User: What chemical problem does this site on the regulatory protein RecX, from Cellvibrionaceae, pose for a 65-residue minibinder?

The target sequence is: MSIRNKALDLLARREHSRAELRNKLLHGFRNEEQSIDSILDKLENENLLSDQRFTEMYIRGRVAKSIGPIRIISELRQKGVDASLAELVLADLGMEWCAALKALSLQKYGETAAQDDKERAKRIRFFQYKGYPPELIREVVTW

The starting binder is: MLLFLSFQRKIRDYVAQQRKKSGSTKLSDEDLEVARRLVKRFNKNSDVIVELSKDGEVYIVSVKQ

Predicted complex (target, then binder):
């Protein structure tokens, strides 16, 4: 199977970042770095490979799982998406992060306010783990 | 449904780019073969069956059981 045909098979299944696709191709085609990079350049020029489309799909999927922007950006960086592109796409999608956090809080805790400082701290740690910034968390976690 | 819409958009982007490069509204046989390969692979792994129009659009023709 050729490098291009393998890449097309992977891309037909879902979007990939350039870095993710490169890593998969390197595992399948050892010592072919220049050939792989040439194929990836062509796929980008054809719009068959797009970090922008990957980033949009990735963000929408993570938001559906109630993951916040800090964790999303960190995960995209790990996927090799350029930090400037990730921030631009995130901003362009117009996510209402305060509303998303309020929805997560309602889902997890209902309308019940934290009854003591121990429960309040637990809620803050959970929202931080989900990737929400502290300034948003302070607006949602009231005592 | 998210995978179908994502795949449909990717094919649309590919077709638009090839038309832009050629300056023609008609796709070459080579460009169509690339799109057909992608459609074949999508159909293998999806709960729907899609087809490629002569204009390069992807549409659902049936649902697998």
């Amino acid at each position: 199977m050729s490098i291009r045909n393998k890449a097309l098979d992977l891309l037909a299944r879902r979007e990939h970042s350039r870095a993710e696709l490169r890593n998969k191709l390197l595992h399948g085609f050892r010592n072919e770095e220049q050939s792989i990079d040439s194929i990836l350049d062509k796929l980008e020029n054809e719009n068959l490979l797009s970090d922008q489309r990957f980033t949009e799909m990735y963000i929408r999927g993570r938001v559906a799982k109630s993951i916040g922007p800090i964790r999303i950006i960190s995960e995209l960086r790990q996927k090799g998406v350029d930090a400037s592109l990730a921030e631009l796409v995130l901003a362009d999608l117009g996510m209402e992060w305060c509303a998303a956090l309020k929805a997560l809080s309602l889902q997890k805790y209902g309308e019940t306010a934290a009854q003591d400082d121990k429960e309040r701290a637990k809620r803050i740690r959970f929202f931080q783990y989900k990737g929400y910034p502290p300034e948003l968390i302070r607006e949602v976690v009231t005592w | 449904m998210l995978l179908f819409l994502s795949f449909q958009r990717k094919i649309r982007d590919y077709v638009a780019q090839q038309r832009k490069k050629s300056g023609s509204t008609k796709l070459s046989d080579e460009d169509l073969e690339v799109a057909r390969r992608l459609v074949k692979r999508f159909n293998k792994n999806s709960d729907v069956i899609v087809e490629l129009s002569k204009d390069g659009e992807v549409y659902i023709v049936s649902v697998k059981q």

Reply: The site is mostly helical and mixes greasy side chains with charged ones. The target's Leu8, Leu11, Ala12 and Leu48 lie among its basic Arg4 and Arg53 and acidic Asp9, Glu15, Glu46 and Glu56. The binder's two contacting helices must cover nonpolar surface while accommodating those charges. All structures and binding changes here are computed by a model, not measured.

User: Binder Val34, in the second helix, grazes the target's Arg4 and Leu48. Would substituting valine 34 to glutamate make a stronger or a weaker candidate?

Reply: Much weaker than the starting sequence, the prediction suggests. Glu34 forms a salt bridge with the target's Arg4, but that probably cannot repay the cost of putting a charge beside nonpolar surface.

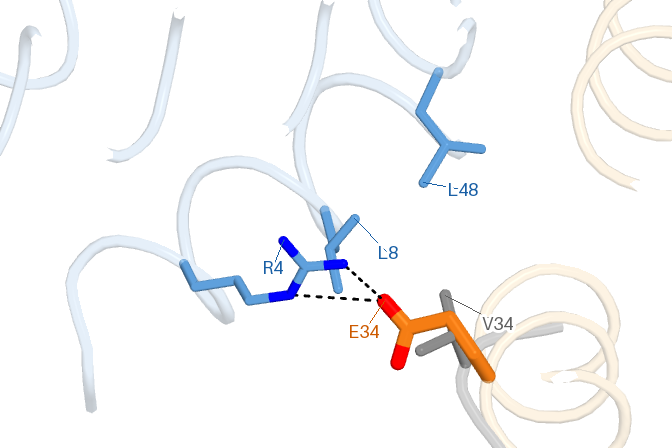
Valine 34 to glutamate near target Arg4, Leu8 and Leu48, with the old side chain gray, the new one orange and target residues blue. The close-ups each come from a single predicted structure, whose polar contacts are dashed; a bond that most other predictions lack is treated as absent in the text.

User: In the first helix, binder Gln18 just brushes the target's Glu46. Say what glutamine 18 to histidine does to the interaction.

Reply: It loosens the predicted interaction greatly. His18 finds no lasting partner, and binder Phe7 loses contact with the target's Ala12. The helix may shift, though these contacts hardly explain so large a drop.

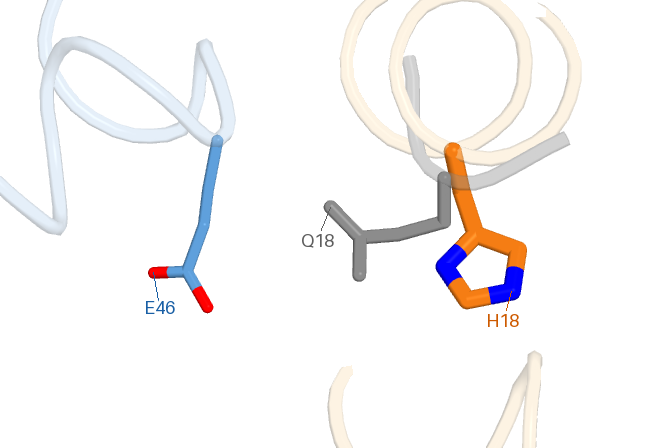
Glutamine 18 to histidine, with target Glu46.

User: Binder Lys10 hydrogen-bonds to the target's Leu11 backbone, pairs with its Glu15, and lies against its Leu48 and Arg53. Would lysine 10 to arginine help or hurt?

Reply: Hurt, and badly, in the model. No reliable bound arrangement emerges. The charge is preserved, so the bulkier tip may be hard to accommodate in this sequence.

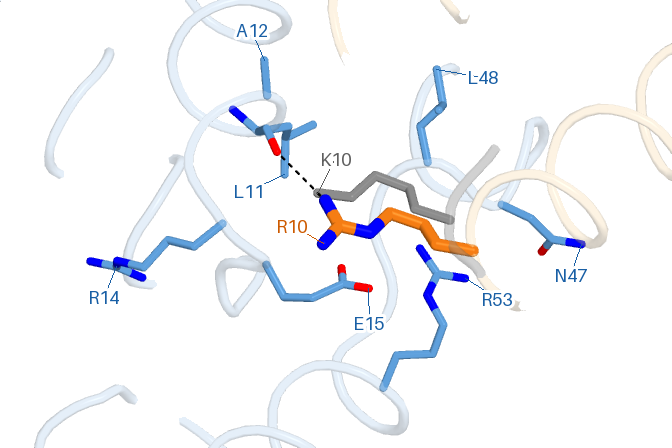
Lysine 10 to arginine, with target residues including Leu11, Glu15, Leu48 and Arg53.

User: Binder Gln17 hydrogen-bonds to the target's Asn45 backbone and rests on its Glu46 and Asn47. Good or bad for binding: glutamine 17 to tyrosine?

Reply: Neither, as predicted binding is about the same. Tyr17 gives up the hydrogen bond and lies against the target's Asn45 and Glu46. Binder Asp13 gains a backbone hydrogen bond with target Asn47, while binder Phe7 leaves target Ala12. Gains and losses may cancel, and the parent sequence stays.

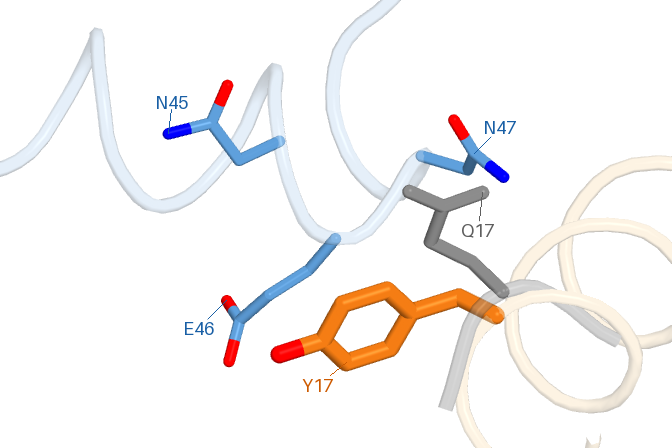
Glutamine 17 to tyrosine, with target Asn45, Glu46 and Asn47.

User: Back at binder Val34, with its light touch on target Arg4 and Leu48, would you keep or drop valine 34 to alanine?

Reply: Drop it; predicted binding suffers. Ala34 only grazes the target's Arg4, and binder Ser6 loses its hydrogen bond to target Glu15. A lone methyl group probably fills this space too poorly.

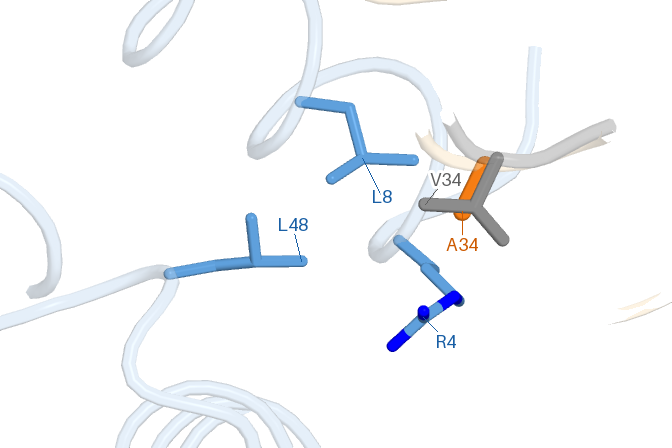
Valine 34 to alanine, with target Arg4, Leu8 and Leu48.

User: Lysine 10 to histidine replaces the binder's link to target Leu11 and Glu15. Does this design bind more tightly or more loosely than the parent sequence?

Reply: Far more loosely, according to the prediction, which cannot place the binder with confidence. Histidine is shorter and mostly neutral, so it probably cannot reproduce lysine's hydrogen bond and salt bridge.

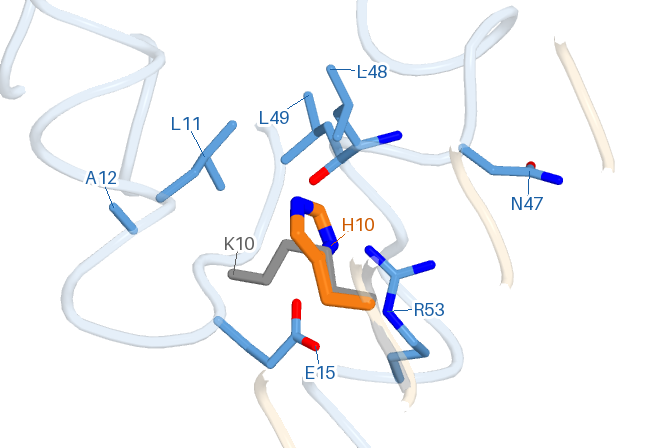
Lysine 10 to histidine, overlaid on the parent sequence's pose, with target residues including Leu11, Glu15 and Leu48.

User: Binder Arg37, in the second helix, has only a slight contact with target Asn5. Is a design with arginine 37 to proline a stronger or a weaker candidate?

Reply: Far weaker, it seems from the model. Pro37 makes no consistent target contact, and binder Phe7 comes away from target Ala12. Proline lacks the backbone amide hydrogen that a helix uses, so distortion is the likely cause.

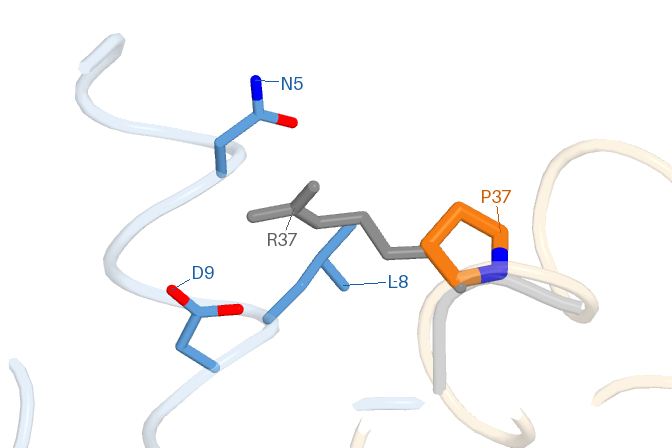
Arginine 37 to proline, with target Asn5, Leu8 and Asp9.

User: Binder Tyr14, in the first helix, sits against the target's Glu46 and Leu48. What does tyrosine 14 to phenylalanine do to the interaction?

Reply: It tightens the modelled interaction, and this design becomes the parent sequence. Phe14 touches the same two residues. Only the hydroxyl is gone, which suggests that it was paying a price for leaving water without finding a good partner.

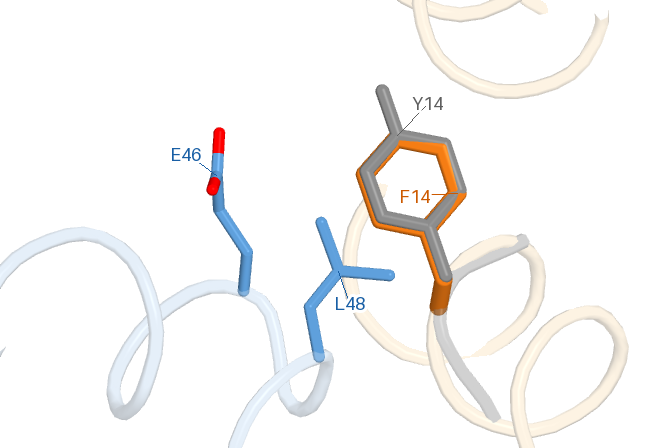
Tyrosine 14 to phenylalanine, with target Glu46 and Leu48.

User: In this parent sequence, binder Arg41 leans on the target's Asp9 and forms a salt bridge with it. Would arginine 41 to aspartate help or hurt?

Reply: Neither, really; the prediction hardly moves, so Arg41 stays. Asp41 touches the target's Asp9 and Ala12, bringing two negative charges close together. Perhaps water screens this spot enough to mute both attraction and repulsion.

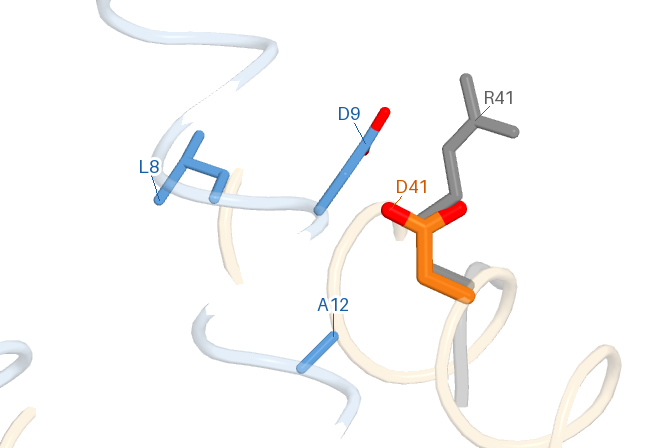
Arginine 41 to aspartate, with target Leu8, Asp9 and Ala12.

User: Is glutamine 17 to leucine good or bad, given binder Gln17's hydrogen bond to the target's Asn45 backbone?

Reply: Very bad for predicted binding. Leu17 still meets the target's Glu46 and Asn47 but cannot form that bond. Tyrosine also lost it without harm, so the difference may be that leucine brings only hydrocarbon to a polar patch, with no compensating contacts.

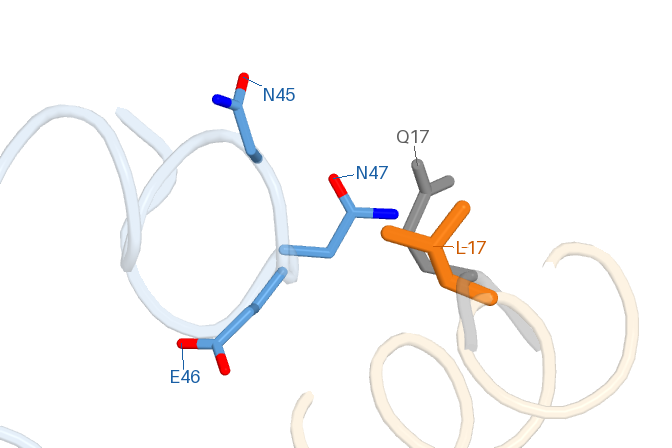
Glutamine 17 to leucine, with target Asn45, Glu46 and Asn47.

User: Binder Arg9 lies along the target's Arg53 and forms a salt bridge with its Glu56. Would you keep or drop arginine 9 to tyrosine?

Reply: Drop it; computed binding falls sharply. Tyr9 merely skims the target's Arg53, and the salt bridge is gone. This position appears to need a long, positive side chain.

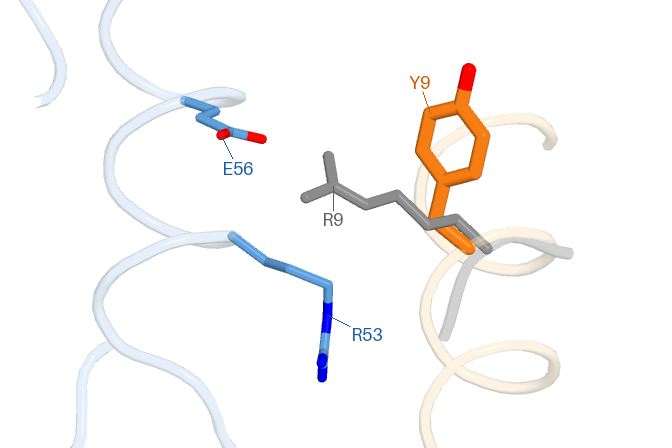
Arginine 9 to tyrosine, with target Arg53 and Glu56.

User: Binder Val34 still sits lightly against target Arg4 and Leu48. With valine 34 to threonine, is binding tighter or looser?

Reply: Tighter, by prediction, and the substitution joins Phe14 in the parent sequence. Thr34 hydrogen-bonds to the target's Arg4 and nestles against its Leu8, although binder Asp31 now approaches the like-charged target Glu46. Threonine probably suits this boundary because it keeps the branched shape that alanine lacks and adds a polar group without glutamate's charge.

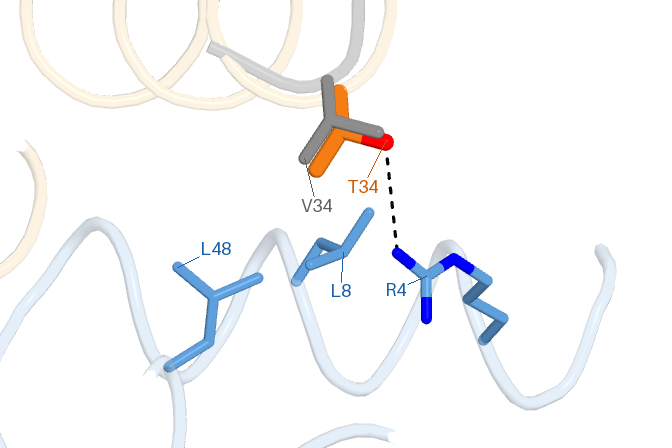
Valine 34 to threonine, with target Arg4, Leu8 and Leu48.

User: Binder Lys10 retains its contacts with target Leu11, Glu15, Leu48 and Arg53. Would lysine 10 to tyrosine make a stronger or a weaker candidate?

Reply: A much weaker one, the model indicates. Tyr10 touches the target's Leu48 and Arg53 and hydrogen-bonds to the Leu48 backbone, while binder Lys21 bonds to the target's Asn45 backbone. But the links to target Leu11 and Glu15 vanish, and binder Phe7 and Arg9 lose their contacts. The uncharged ring seems to displace the first helix.

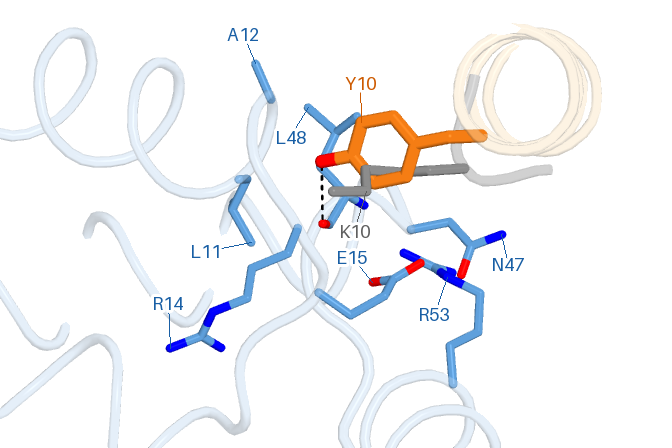
Lysine 10 to tyrosine, with target residues including Leu11, Glu15, Leu48 and Arg53.

User: Say what lysine 10 to arginine does to that same network now that the parent sequence carries Phe14 and Thr34.

Reply: Nothing notable; the predicted interaction holds, and lysine stays. Arg10 preserves the bonds to the target's Leu11 backbone and Glu15 and touches its Arg14, though both it and binder Arg9 sit near the positive target Arg53. Since this substitution fared so poorly before, tolerance seems to depend on the surrounding sequence, but neither intervening change can be credited alone.

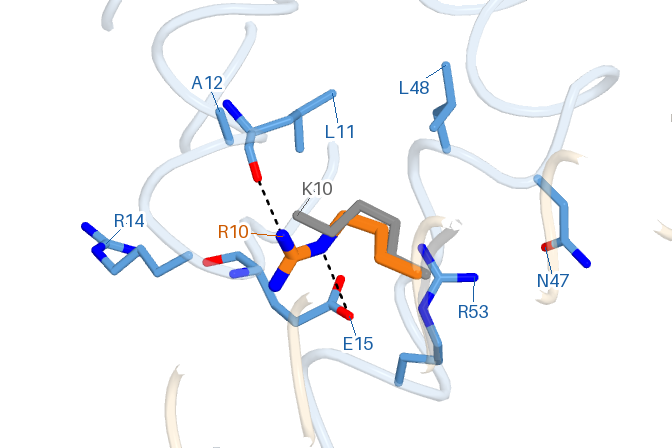
Lysine 10 to arginine in the parent sequence with Phe14 and Thr34, with target residues including Leu11, Arg14, Glu15 and Arg53.

User: Binder Asp13 touches the target's Asn47 and pairs with its Arg53. Does aspartate 13 to isoleucine help or hurt?

Reply: It is predicted to hurt severely, leaving no trustworthy bound structure. Isoleucine likely deprives the target's Arg53 of a countercharge just where binder Arg9 and Lys10 crowd it with positive charge.

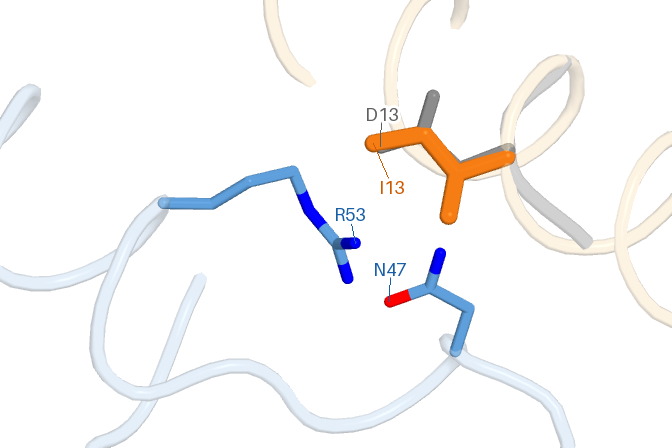
Aspartate 13 to isoleucine, overlaid on the parent sequence's pose, with target Asn47 and Arg53.

User: Binder Thr25 lies in a loop and has no stable target contact. Good or bad: threonine 25 to glutamate?

Reply: Neither good nor bad in the prediction, and it is not carried forward. Glu25 also stays clear of the target, so its charge presumably has little to act on.

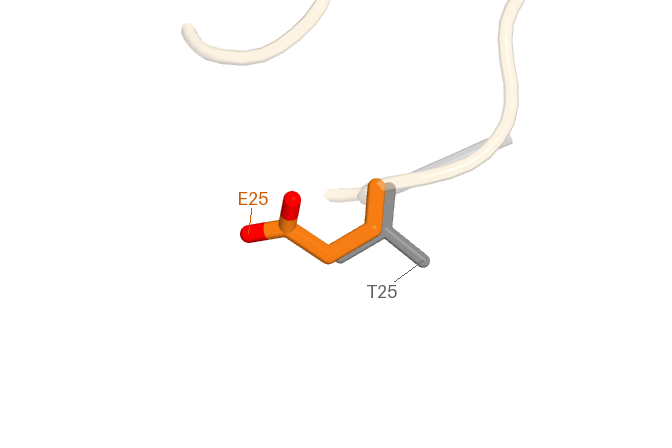
Threonine 25 to glutamate, with no target residue near enough to be drawn.

User: Binder Arg37 now rests on the target's Asn5 and Leu8 and forms a salt bridge with its Asp9. Keep or drop arginine 37 to phenylalanine?

Reply: Either way; modelled binding barely shifts, so the parent sequence stands. Phe37 covers the target's Asn5 and Leu8 without the salt bridge, and binder Arg41 loses touch with target Ala12. Unlike proline, phenylalanine fits a helix, and its ring may make up for the missing charge pair.

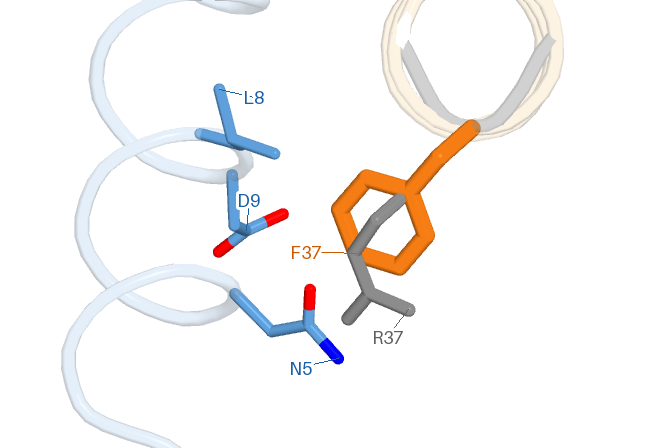
Arginine 37 to phenylalanine, with target Asn5, Leu8 and Asp9.

User: Which design is best overall?

Reply: The one combining tyrosine 14 to phenylalanine with valine 34 to threonine. It is predicted to bind far better than the starting binder, with a confidently modelled interface.

Its sequence is: MLLFLSFQRKIRDFVAQQRKKSGSTKLSDEDLETARRLVKRFNKNSDVIVELSKDGEVYIVSVKQ

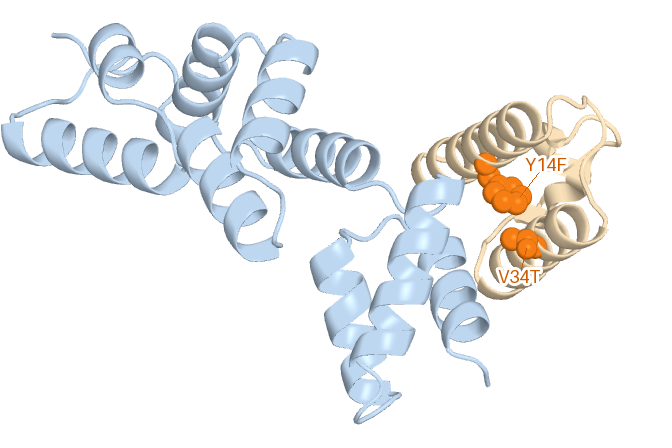
The whole final complex, with the target pale blue, the binder pale orange and the side chains that differ from the start as orange spheres.

User: What does this target want from a binder?

Reply: The predictions favor a charged network on the first helix: binder Arg9 with target Glu56, binder Asp13 with target Arg53, and binder Lys10 with target Glu15 and the Leu11 backbone. Arginine serves at position 10 only in some contexts. Binder position 14 prefers a ring without a hydroxyl against target Leu48, and position 17 suits glutamine or tyrosine.

On the second helix, they favor a small, branched, neutral hydrogen-bonding residue at binder position 34, between target Arg4 and Leu8. Binder Phe7 and Leu38 add nonpolar contacts, though neither is varied here. The salt bridges from binder positions 37 and 41 to target Asp9 each appear dispensable, and loop position 25 tolerates a charge.

In the binder, the predictions argue against stripping the charges from positions 9, 10 and 13, and against leucine at 17, histidine at 18, glutamate or alanine at 34, and proline at 37.